The target is a DUF484 family protein from Betaproteobacteria.

Target sequence: MLEPLSDNDSQSQSQIEQEELVAHWLLSTPGFFDRHPHLLMSIDLGSSLDGRVLSLQEKQMNVLRNQNRDLNRRTSEMLRFGVENDKTQNLMVKWLEDLCSKRTKDDVIENITHGLNEMFAVGQVEYIKPTDIDEIILDNLNKEIIVGSLPADINFPSIQINEEVGSFALVPLHIHTQKLGAILFISKDISKYTLDTGLVYLEQLGRLAAAALSRFEEE

Starting binder: MRRFNFDDDDDDDDDIEEYLEAHRATTSILVELIKSIRTGDESRVLKLALLWRKAGSAFFYFFFPFPI

Folding the sequences together gives this model.
């Protein structure tokens, strides 16, 4: 740790030795300023010196340019995500309006399969009855939505896959203690339903669809 | 929501707290939506759906894609 500089001869000698240790450490520590870019912004050189001042200032400018480029990229991503999510939320409100107008179980199922597929251009959306879902898969669905890309993982008896499977999401229909099955989303886009995507709207969709289906469970 | 992308370690606690507040608000509205759907109260569903949309405009929703 550096001590403040002093004009005292004995302190000046100790400061020179400490400064040499710091300089040696910096020279032997590649990437130090890349890991601590704020130091380049904070260093006060006091007076302009020839090549050394210009070199440090050029490094500071490159750090600023890289930060600006990174901020611009992140801002563009945030705007894109915001626009896409806002559009999705608006369509979910419209879907809810349609769902609440349905008066029979068959019409509700049609709305959560064909209606969702039309509204969101998914590819294929199917309702999977709880009796068609393996108990092991049902237990996993209690914890989380299942995503994947392999058609063999979604081979259910009541459906026929109409689309090329790039990715799929299996969304539970749970409300309170009732397990009403699942909704299967199939898309040809391999990147749509992955572990790297957010599942918030799918989770909300599943809970809302389960609420609508539960209206018909009192026979 | 298992994936957060934080750019700056200094902001991690604030971003997490904003996420948790938005999540709690969305969850509360979702519970009321479920109740209104089960009772068939279409006008209340619409009012709650607009609040649900407003909660979905929270800051953390700009960090993740949420496809359907």

All structures and changes in binding described here are computed predictions, unconfirmed by measurement.

## Step 1

Problem: Would you expect L33→Y + F62→Y to loosen this binder's hold on the target?

Solution: No, the predicted hold tightens, and this becomes the running best. In the binder's second helix, Y62 rests against target M78, while Y33 in the first helix finds no lasting partner. The starting binder cannot be placed reliably, so there are no earlier contacts to compare and neither mutation can take the credit.

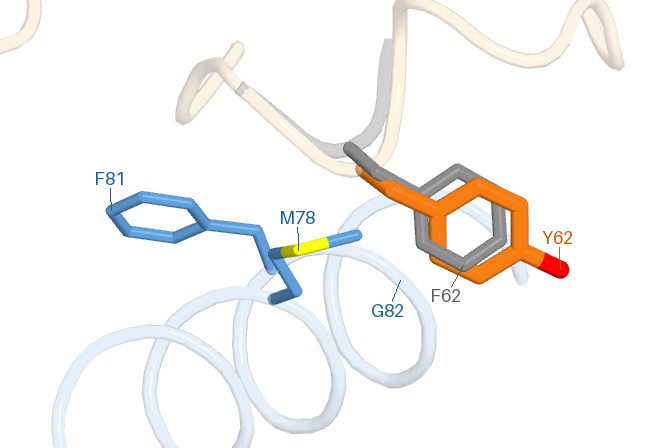
F62→Y, with the old side chain gray, the new one orange, and target M78, F81 and G82 blue. The close-ups each come from a single predicted structure, whose polar contacts are dashed; the text goes by what most predictions agree on, which may be fewer bonds.

## Step 2

Problem: Would T39→P strengthen how the binder grips the target?

Solution: Yes, predicted binding strengthens greatly, and the mutation is kept. In the loop between the binder's helices, threonine touches target R103, whereas proline also reaches target F216. Its ring may suit that aromatic neighbour while stiffening the loop, although contacts shift along both helices too.

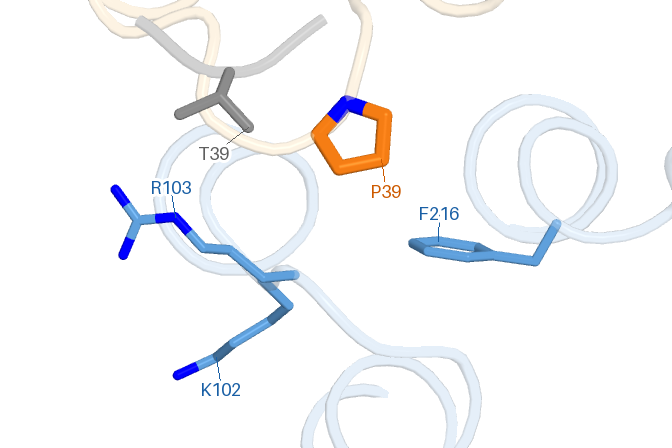
T39→P beside target K102, R103 and F216.

## Step 3

Problem: Does the T27→L + Y62→T variant show enhanced predicted affinity over the running best?

Solution: No, it is greatly diminished. In the first helix, leucine still meets target Q204, R207 and L208, but cannot make threonine's hydrogen bond to Q204. At binder position 62, threonine loses tyrosine's contact with target G82 and only grazes the surface. Either loss could matter.

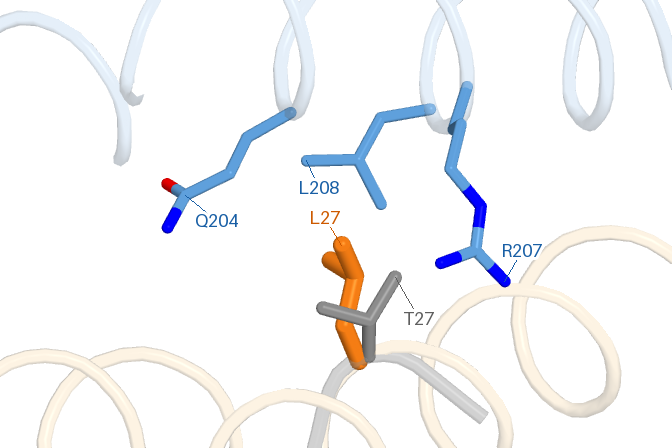
T27→L near target Q204, R207 and L208, with the old binder overlaid on the new pose.

## Step 4

Problem: Is G56→I + F63→L positive, negative, or null for predicted affinity?

Solution: Null, most likely, so the running best stands. In the second helix, I56 reaches target Q89 where glycine has no stable partner. In the following loop, L63 gives up phenylalanine's contact with target M78 and just brushes F81. The effects may cancel, or both may be small.

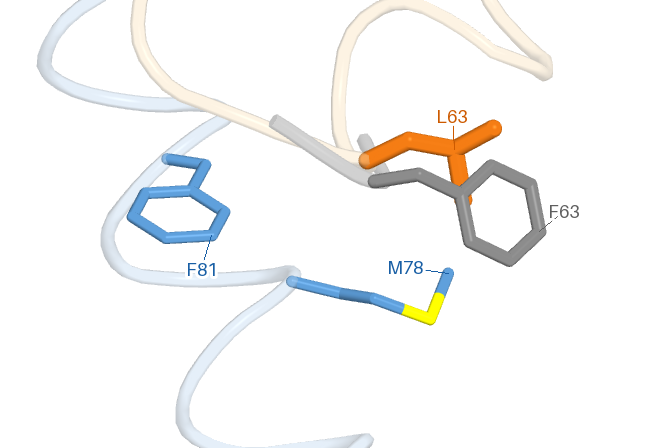
F63→L with target M78 and F81.

## Step 5

Problem: Does W52→N + F63→L sacrifice binding strength?

Solution: Yes, much predicted strength is sacrificed. W52, in the second helix, spans target M92, V93, L96, Q204 and L208, and the small, polar asparagine holds none of them. L63 again loses target M78. Since step 4 tolerates that, uncovering the largely hydrophobic patch is the likelier cause in this particular design.

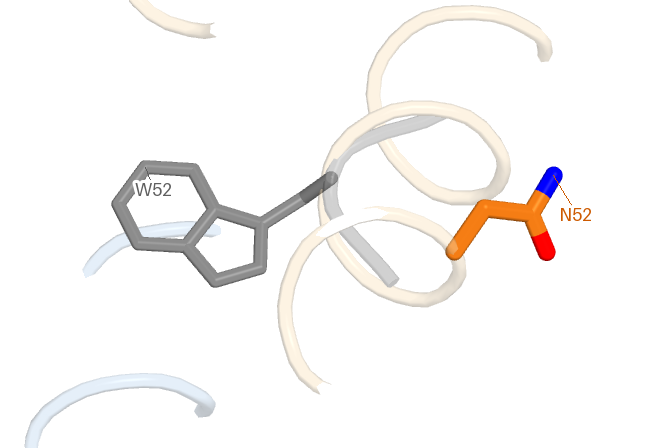
W52→N, with the old binder overlaid on the new pose and no target residue near enough to draw.

## Step 6

Problem: Is the E42→L + P65→R variant predicted to be an improvement on the running best?

Solution: Yes, an improvement, and both mutations carry forward. Binder loop position 42 trades a salt bridge with target R103 for packing against C100 and S101. In the binder's tail, R65 keeps proline's contact with target F81, adding a salt bridge to E84 and a backbone hydrogen bond to G198. Either site could supply the gain.

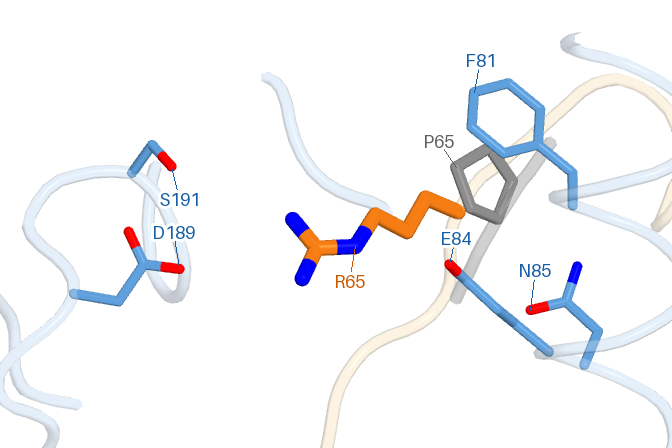
P65→R among target F81, E84, N85, D189 and S191.

## Step 7

Problem: Would you expect Y62→H + P67→T to loosen the binder's hold?

Solution: No, the predicted hold is about unchanged, and neither is adopted. The smaller histidine keeps target M78 but loses G82. In the tail, T67 exchanges proline's contacts with target K192 and T197 for a backbone hydrogen bond to G198, perhaps an even trade.

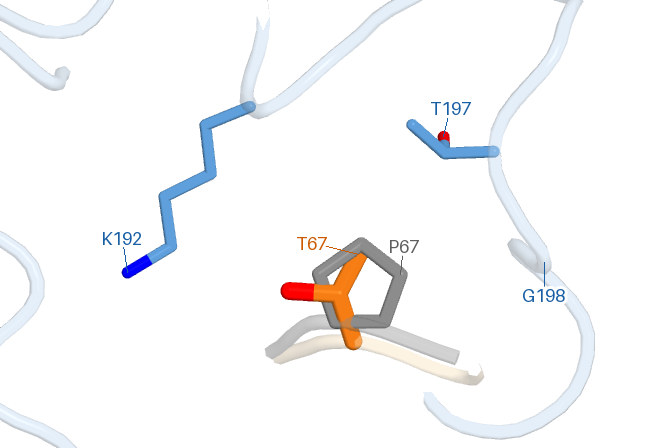
P67→T with target K192, T197 and G198.

## Step 8

Problem: Would S28→D + F66→L strengthen the binder's grip?

Solution: No, the modelled grip weakens sharply. In the first helix, D28 turns serine's hydrogen bond with target R207 into a salt bridge, but nearby binder R24, T27 and L30 lose contacts. In the tail, L66 retains phenylalanine's partners, target N85, G198, V200 and Y201. This suggests that aspartate unsettles the helix's fit despite the favorable charge pairing.

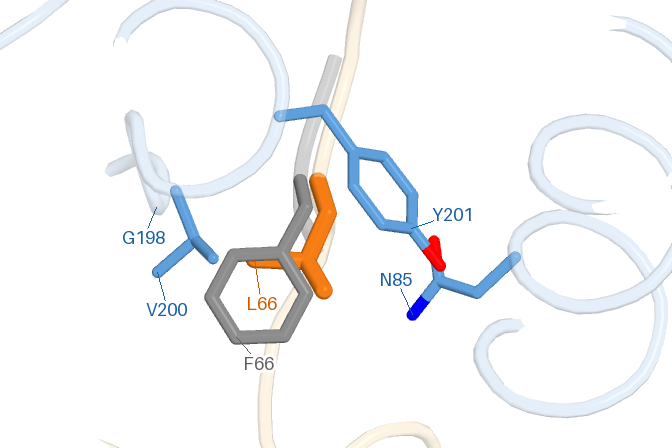
F66→L with target N85, G198, V200 and Y201.

## Step 9

Problem: Does M1→F + P39→M show enhanced predicted affinity over the running best?

Solution: No, it is greatly diminished, and the binder can no longer be placed reliably. Beforehand, binder M1 has no lasting contact, while P39 nestles against target R103, R215 and F216. Losing proline's rigid ring is a plausible cause, though it is not tested alone.

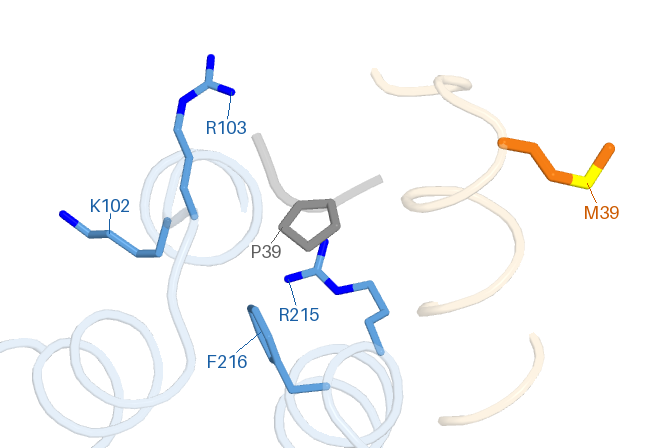
P39→M near target K102, R103, R215 and F216, with the variant overlaid on the earlier pose.

## Step 10

Problem: How would you rate I37→S + Y61→E for predicted affinity: positive, negative, or null?

Solution: Negative, most likely. Binder loop position 37 only skims target R215 either way. In the second helix, E61 keeps the backbone hydrogen bond to target N85 and adds a hydrogen bond to Q89, but loses tyrosine's packing against N85. The new bond may not repay losing the ring.

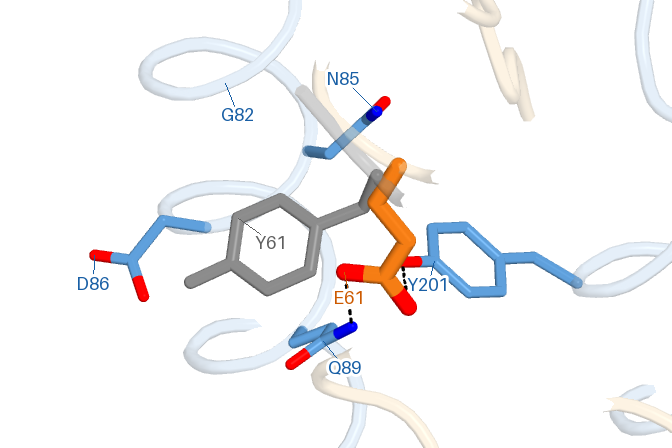
Y61→E near target G82, N85, D86, Q89 and Y201.

## Step 11

Problem: Does F64→G + F66→L sacrifice binding strength?

Solution: No, predicted strength improves, giving a new running best. Both tail positions keep their backbone hydrogen bonds to target N85, and L66 now leans on N85 rather than V200. Binder F60 gains a backbone bond to N85 too. Glycine's flexibility may let the chain settle around this asparagine. F66→L also appears in step 8, so its companion mutation seems to matter.

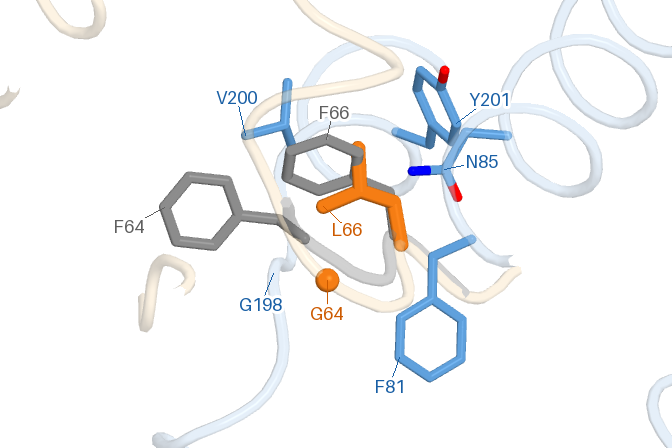
F64→G + F66→L with target F81, N85, G198, V200 and Y201.

## Step 12

Problem: Is F60→D + L66→F predicted to improve on the running best?

Solution: No, it is a setback. In the second helix, F60 lies against target N85, Q89 and Y201, whereas aspartate abandons these and sits by the similarly charged D86. Binder positions 60 and 66 both lose their backbone bonds to target N85. Repulsion and lost bonding probably contribute.

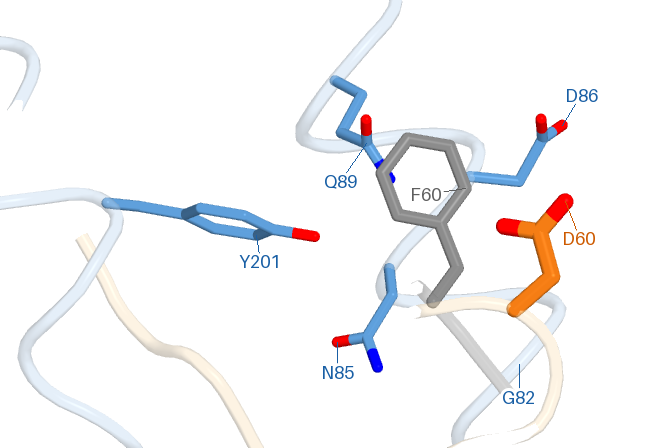
F60→D near target G82, N85, D86, Q89 and Y201.

## Step 13

Problem: Would you expect V45→I to loosen the hold on the target?

Solution: No, the computed hold is much the same, and valine stays. This second-helix position keeps target C100 but loses E97, so the extra methyl group seems to fit without adding anything useful.

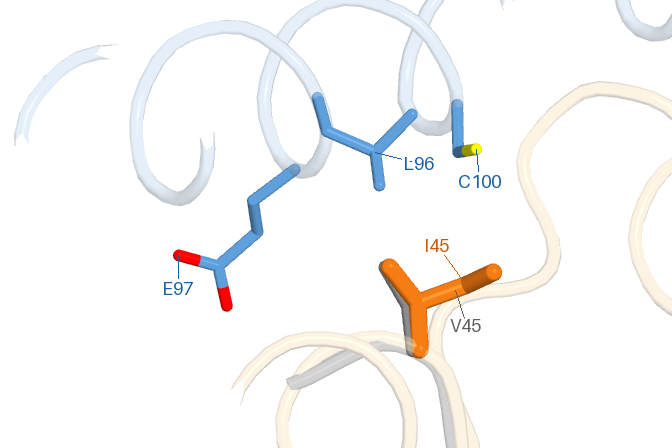
V45→I with target L96, E97 and C100.

## Step 14

Problem: Would W52→N + F63→L strengthen the grip of the present running best?

Solution: No, predicted binding stays roughly where it is, and the pair is not kept. Tryptophan's contacts with target M92, V93, Q204 and L208 give way to glancing ones with Q89 and Q204, while binder position 63 remains marginal. The same pair is very costly in step 5. The remodelled loops may now compensate, but the contacts do not settle this.

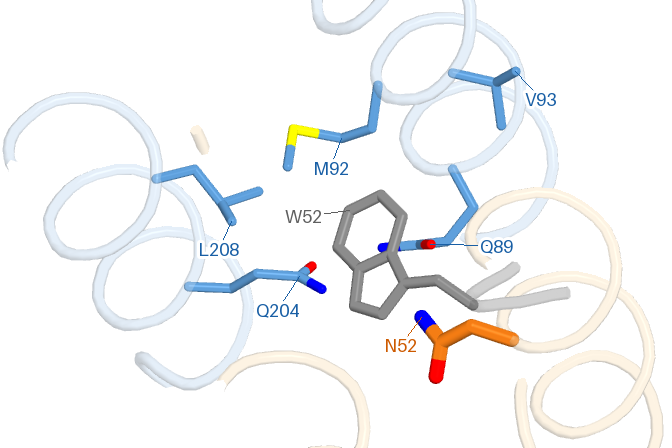
W52→N with target Q89, M92, V93, Q204 and L208.

## Step 15

Problem: Does F63→L alone show enhanced predicted affinity?

Solution: No, it is comparable, so F63 remains. Phenylalanine only brushes target F81 and N85, and leucine has no persistent partner, suggesting that this side chain contributes little.

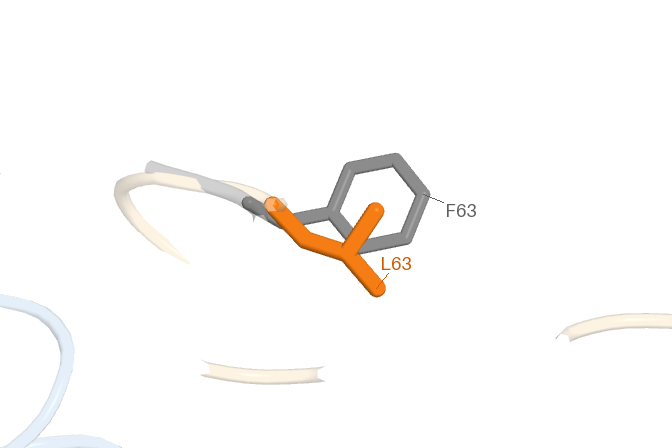
F63→L, with no target residue near enough to draw.

## Step 16

Problem: Is A49→Y + L66→N positive, negative, or null for predicted affinity?

Solution: Strongly negative, most likely. In the second helix, Y49 meets target V93 as alanine does, but binder L30 and I34 lose target L96, so its bulk may pry the surfaces apart. In the tail, N66 loses target N85 while gaining hydrogen bonds to the backbone of L199 and V200. Either mutation could be responsible.

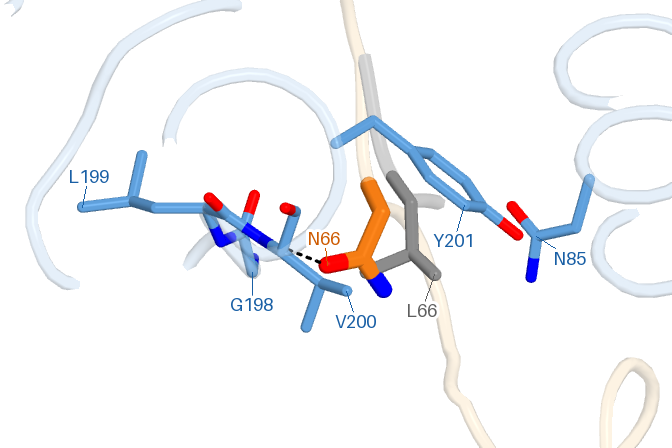
L66→N among target N85, G198, L199, V200 and Y201.

## Step 17

Problem: Does L20→Y + R24→E sacrifice binding strength?

Solution: No, predicted strength is roughly preserved, and the running best stands. In the first helix, Y20 loses leucine's contact with target V200, and position 24 switches its salt bridge from target E203 to R207. Having both charges nearby probably lets the target accept the reversal.

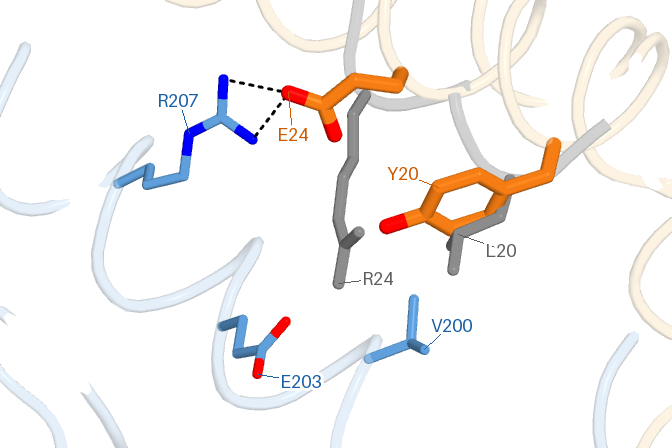
L20→Y + R24→E with target V200, E203 and R207.

## What the target wants

The best design overall comes from step 11 and is predicted to bind far better than the start. It carries L33→Y + T39→P + E42→L + F62→Y + F64→G + P65→R + F66→L.

Final binder: MRRFNFDDDDDDDDDIEEYLEAHRATTSILVEYIKSIRPGDLSRVLKLALLWRKAGSAFFYYFGRLPI

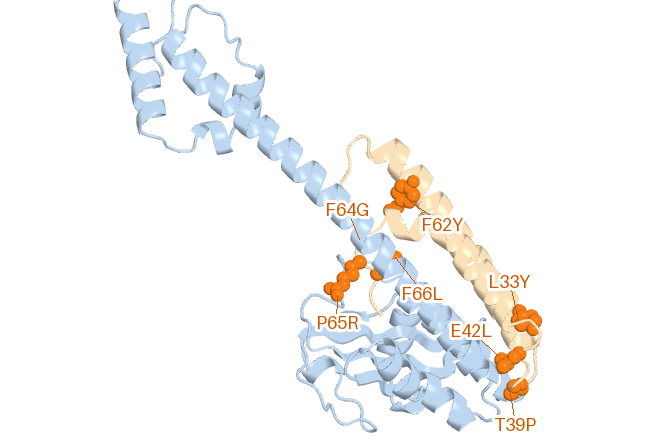
The final complex, with the target pale blue, the binder pale orange, and side chains that differ from the start as orange spheres.

The predictions favor proline at binder position 39, against target R103, R215 and F216, the only gain traced to a single mutation. Along the helices, the favored design lays hydrophobic L30, I34, V45, a small A49 and W52 across target V93, L96, C100 and L208, although the need for tryptophan depends on the rest of the binder. Small, polar T27 and S28 face target Q204 and R207.

Around target N85, the predictions favor backbone hydrogen bonds from an aromatic F60, a flexible G64 and a hydrophobic L66. They also favor binder L42 by target C100 and binder R65 by target F81 and G198, though all this evidence comes from paired mutations. Binder positions 20, 24, 45 and 63 tolerate the substitutions tried.

With the same caution about pairs, the predictions favor avoiding aspartate at binder positions 28 and 60, bulk at 49, the replacement of P39, and changes that break the backbone bonds to target N85.